Substitutions in a nanobody designed against a PiggyBac-derived domain protein

The starting design was a 120-residue nanobody (VHH) that laid its CDR3 loop along a strand of its target, a PiggyBac transposable element-derived protein domain-containing protein from Flavobacteriaceae. All structures and outcomes described here were computed, and none has been tested experimentally.

Target sequence: MFKILNIIGTIKGITYYRLNGEYVKRKSSPPSRDKILFDPRFTTVKANVTEFAAANMLAKSIYTGLQENVKIFKDSYFTSRLTGCCRKIIQKGRGAKGQREANVFNLPDALIGFQLHKKQIFNQIYWANKSILSNNARSNITVNIKNSSPIDLRNCPKSATHFVLTAVISSVSAHTWNRKIKKYQTTYPAANALGDTVQTPPLLCRKEHQDINLELNMPIKNSIPSNVAITVWLGIQYGKKIDNIFTSFVSGKAMECIAIV

Starting nanobody: QVQLQESGGGLVQPGGSLRLSCTASESLSSLDAMGWYRQISGKERELVARIYIKTGSTDYSDSVKGRFTITRDNTKNTVYLQMNSLKRGDTAVYYCNAKIERFGVEILIWGQGTQVTVSS

Residues are numbered sequentially along each chain, without an antibody numbering scheme. Binder residues E106, L108 and W110 formed backbone hydrogen bonds with target I132, S134 and N136, much as neighbouring strands pair in a sheet. Around this pairing, binder F103 rested on target D109 and I112, V105 on K130 and I132, I107 on I132 and A259, and L108 on L133. Binder E106 also touched and hydrogen-bonded to target S131. Near the binder's N terminus, Q1 lay against target F105, and the L4 backbone bonded to target N136.

The first variant carried R102S, replacing a CDR3 arginine that had no consistent contact with the target. Predicted affinity rose, and the variant became the parent sequence, the one on which further substitutions were made. The serine only grazed target I112, and binder E106 lost its hydrogen bond to target S131. These contacts do not explain the gain, although removing a long, charged side chain with no partner may have helped.

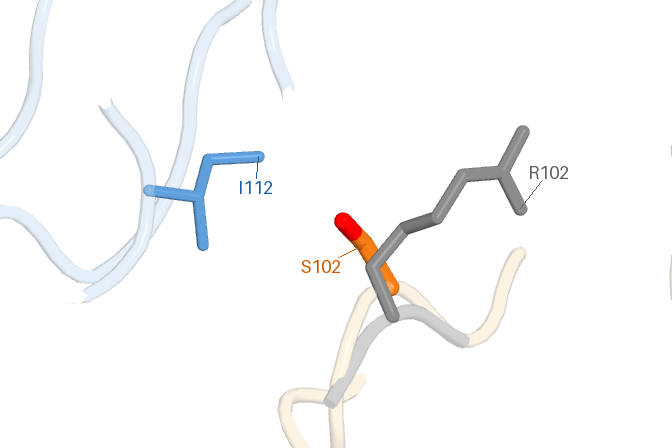
R102S near target I112, with the old side chain in gray, the new one in orange and the target in blue. Dashes in these pictures mark polar contacts in a single prediction; the discussion ignores those that don't recur across predictions.

S102H, E106D, L108N and I109F were then made together. In the parent sequence, S102 brushed target I112, E106 and L108 paired with the target strand while resting on its S131 and L133, and I109 lightly touched target S134 and N136. Predicted affinity fell sharply, and the variant was dropped. It could not be placed reliably on the target. Aspartate and asparagine are poor strand formers and may have undermined the pairing, but no single substitution could be blamed.

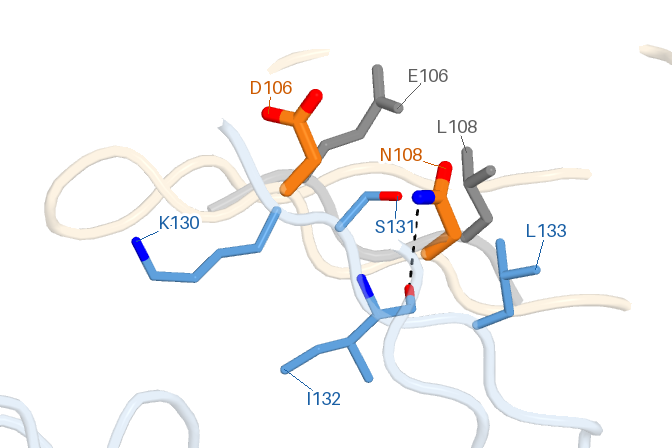
L108N and E106D beside target K130, S131, I132 and L133.

L108Q changed only the leucine that lay on target L133 and shared backbone hydrogen bonds with target I132 and S134. The result was a rise in predicted affinity, and Q108 joined S102 in the parent sequence. Glutamine kept all of those contacts, while binder E106 no longer rested on target S131. The reason for the gain was unclear. Possibly the site is partly exposed, suiting a side chain that can lay its methylene groups on L133 and turn a polar tip toward water.

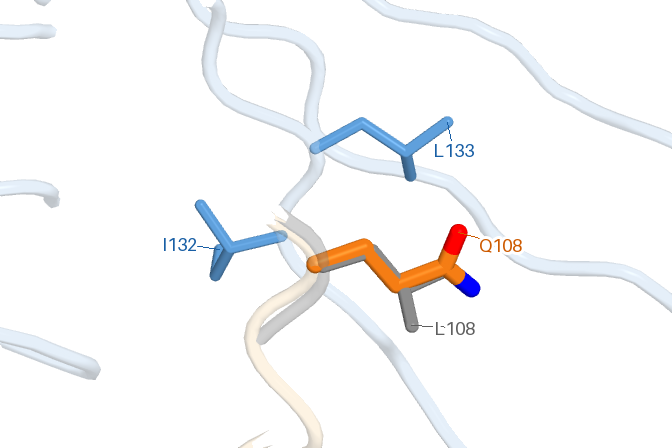
L108Q with target I132 and L133.

S57A altered a CDR2 serine that made no lasting contact with the target. Predicted affinity was essentially unchanged, so the parent sequence was retained. The alanine likewise found no partner, consistent with a position outside the interface.

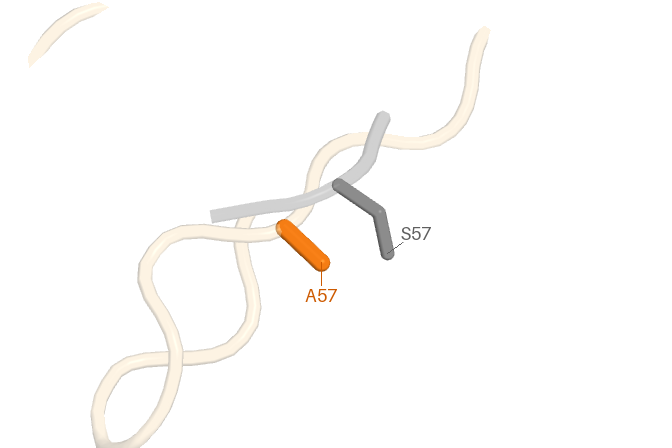
S57A, with no target residue near enough to be drawn.

Another variant combined V105F, E106Y, I107Y and I109L. Binder V105 had been nestled against target K130 and I132, E106 backbone-bonded to I132, I107 set against V261, and I109 just within reach of S134 and N136. A large fall in predicted affinity ruled the combination out. No dependable binding mode emerged. Three adjacent aromatic residues may have been too bulky to let the strands meet, though their separate effects were not resolved.

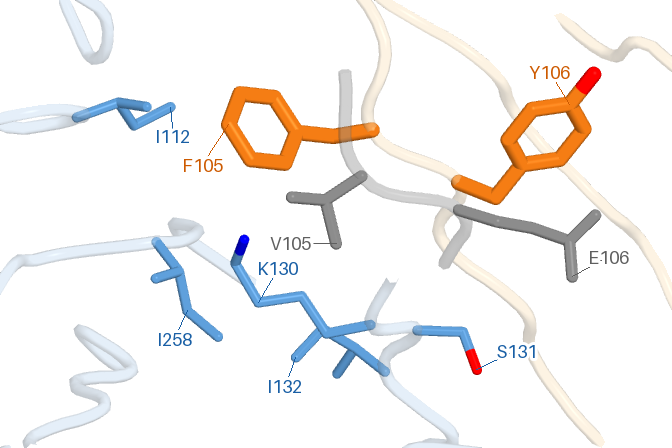
V105F and E106Y, overlaid on the earlier design's pose, with target I112, K130, S131, I132 and I258.

T55S, S57A, S102H and F103H were introduced as a group. The two CDR2 residues had not engaged the target, whereas S102 skimmed target I112 and F103 lay on target D109 and I112. Predicted affinity fell, leaving the parent sequence as it was. Both histidines hydrogen-bonded to target D109, and H103 preserved the packing of the phenylalanine. Added hydrogen bonds thus did not ensure improvement, perhaps because polar groups must give up bonds to water to form them. The responsible substitution was not isolated.

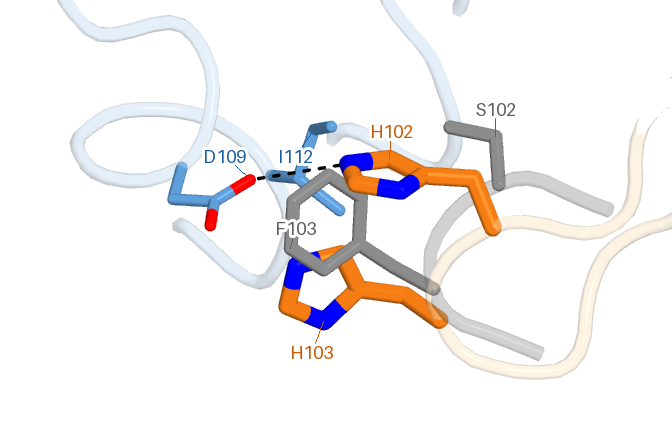
F103H and S102H next to target D109 and I112.

In CDR1, S30T replaced a serine with no stable target contact. Predicted affinity stayed about level, and the substitution was not kept. Threonine also remained out of contact, so its extra methyl group presumably had nothing to act on.

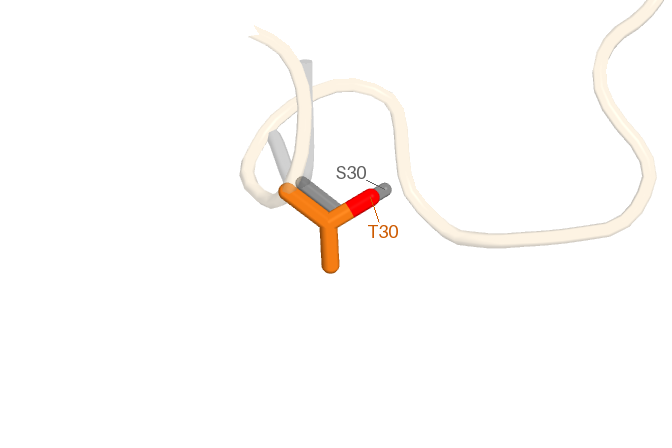
S30T, with no target residue close enough to show.

I107L exchanged the isoleucine resting on target V261 for its isomer. Predicted affinity fell steeply, and isoleucine was retained. The leucine touched target I132 and V261. Elsewhere, binder Q3 reached target N136 and binder E106 gained hydrogen bonds to target K130 and S131, but binder F103 lost contact with target D109. These scattered changes suggested that the loop had shifted. Isoleucine branches at its β-carbon and favors an extended backbone, which may have mattered more than the added contacts.

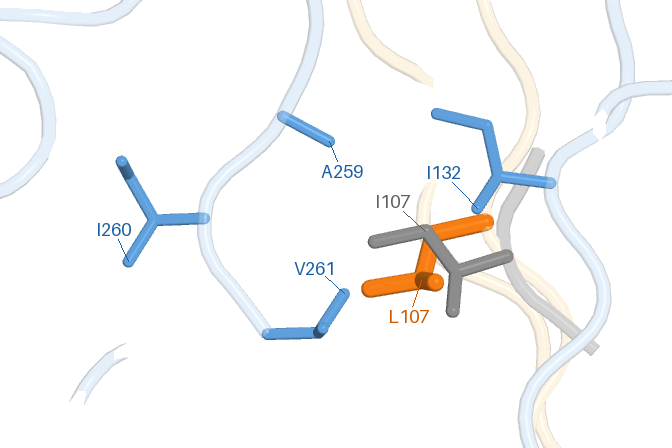
I107L among target I132, A259, I260 and V261.

F103Y added a hydroxyl to the ring that sat on target D109 and I112. There was no appreciable change in predicted affinity, and the parent sequence stood. Tyrosine lay on the same residues, suggesting that the ring supplied the contact and the hydroxyl added little.

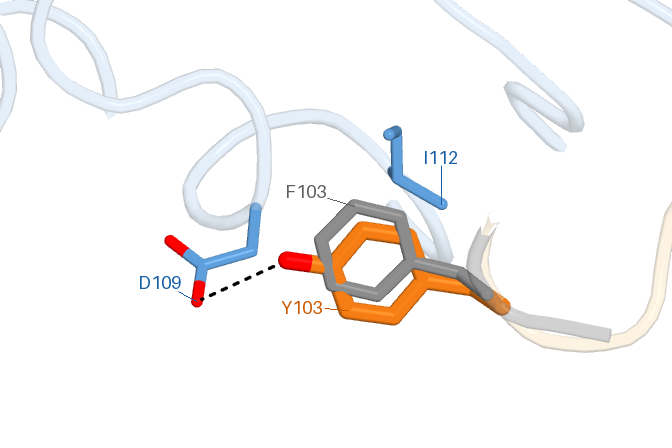
F103Y against target D109 and I112.

I107M put methionine in place of the isoleucine that contacted target V261. This brought a large fall in predicted affinity and was not carried forward. The variant had no reliable modelled position on the target. Methionine is hydrophobic but, like leucine, lacks a β-branch, so the two single substitutions implied that this position depended on shape as well as hydrophobicity.

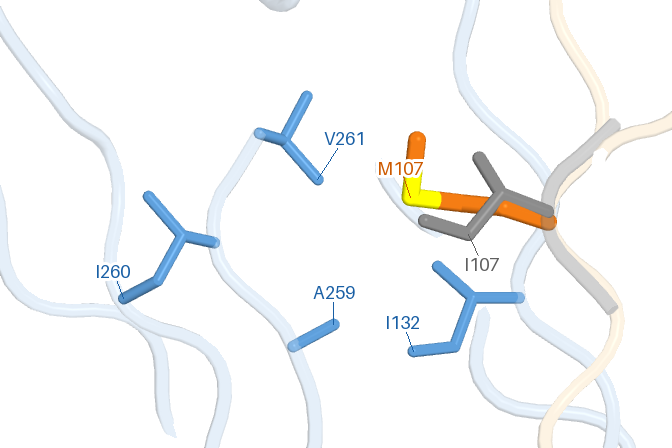
I107M with target I132, A259, I260 and V261.

I109L altered a binder isoleucine that made only glancing contact with target S134 and N136. Predicted affinity fell, and the variant was set aside. Leucine still brushed S134 but no longer reached N136. So faint a contact seemed an incomplete explanation, and the isoleucine may also have helped hold the binder's strand in shape.

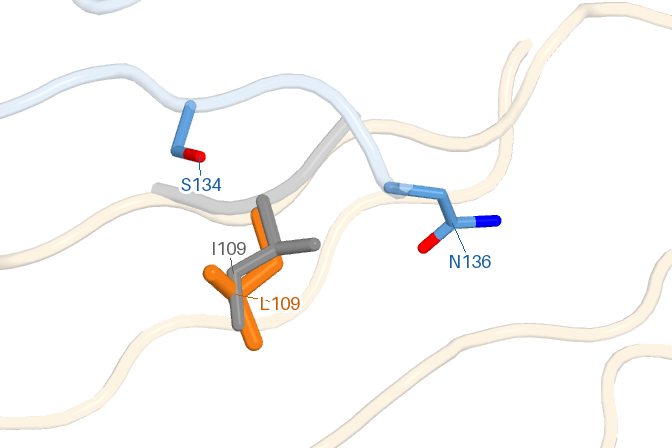
I109L near target S134 and N136.

S57A, I100R, E101L and F103H were combined next. Of the original residues, only F103 had consistently touched the target, at D109 and I112. Predicted affinity rose, and all four substitutions entered the parent sequence. R100 formed a hydrogen bond to the backbone of target I260, H103 kept the contacts of the earlier ring, and A57 and L101 had no steady partners. Arginine is long and donates hydrogen bonds readily, making the new bond a plausible source of the gain, but I100R was never tested alone.

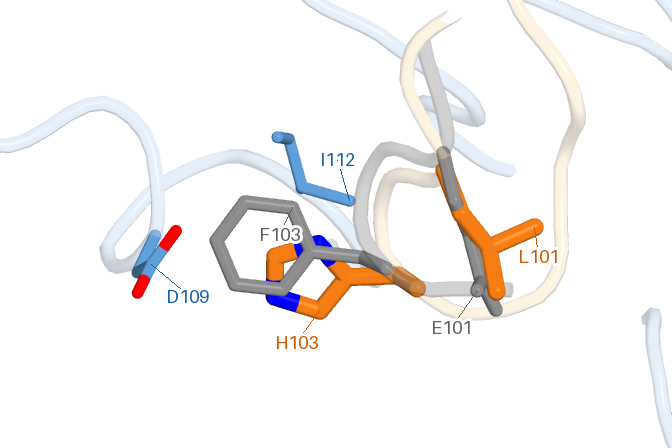
F103H and E101L with target D109 and I112.

I109Y placed an aromatic ring where the binder's isoleucine had lightly met target S134 and N136. Predicted affinity fell by a wide margin, so I109 stayed. The tyrosine made only marginal contact with S134, and binder R100 lost its bond to the target I260 backbone. As with leucine here, loss of the β-branch may have unsettled the loop, and the larger ring may have compounded the effect.

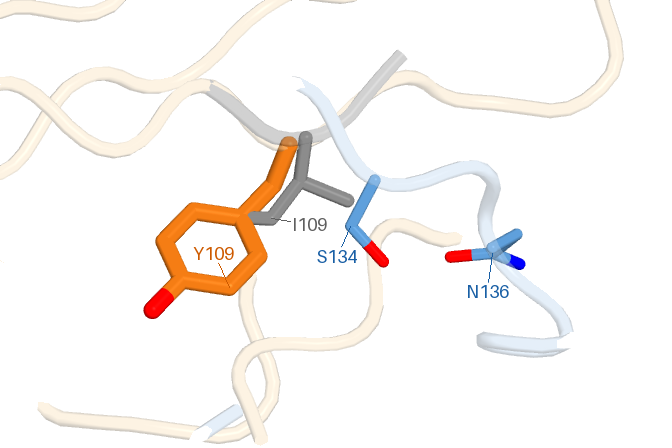
I109Y beside target S134 and N136.

R100Y, H103M, I107M and Q108S were made in one variant. Binder R100 had bonded to target I260, H103 had covered D109 and I112, and I107 had by then settled against I132, A259 and V261. Binder Q108 had paired with target I132 and S134 while touching L133. Predicted affinity fell heavily, and the parent sequence was kept. No trustworthy pose was obtained. I107M had been very damaging by itself and probably contributed, so little could be inferred about the other three substitutions.

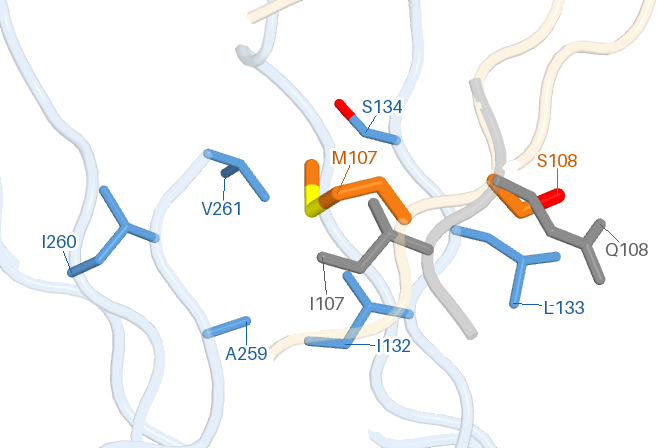
I107M and Q108S, overlaid on the earlier design's pose, with target I132, L133, S134, A259, I260 and V261.

The best design overall therefore carried S57A, I100R, E101L, R102S, F103H and L108Q. Its predicted affinity was far above that of the starting nanobody, and its interface was modelled with confidence.

Final nanobody: QVQLQESGGGLVQPGGSLRLSCTASESLSSLDAMGWYRQISGKERELVARIYIKTGATDYSDSVKGRFTITRDNTKNTVYLQMNSLKRGDTAVYYCNAKRLSHGVEIQIWGQGTQVTVSS

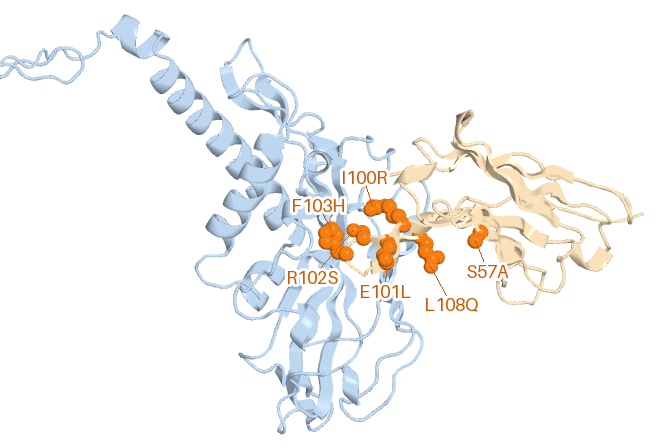
The whole final complex, with the target in pale blue, the binder in pale orange and the side chains that differ from the start as orange spheres.

For this target, the predictions favored an extended binder strand whose backbone, at positions 106, 108 and 110, paired with target I132 and S134. Compact hydrophobic side chains flanked that pairing, with binder V105 on target K130, S131 and I132, and binder I107 on target I132, A259 and V261. Isoleucine was preferred to every alternative tried at binder positions 107 and 109, and glutamine to leucine at 108. Position 103 accommodated a ring over target D109 and I112, whether phenylalanine, tyrosine or, alongside other substitutions, histidine. Serine was favored over arginine at 102, and an arginine at 100 reaching the target I260 backbone belonged to the best combination. The predictions argued against leucine or methionine at 107, leucine or tyrosine at 109, and rewriting several strand positions at once with aromatic or short polar residues, while the single substitutions in CDR1 and CDR2 made no evident difference.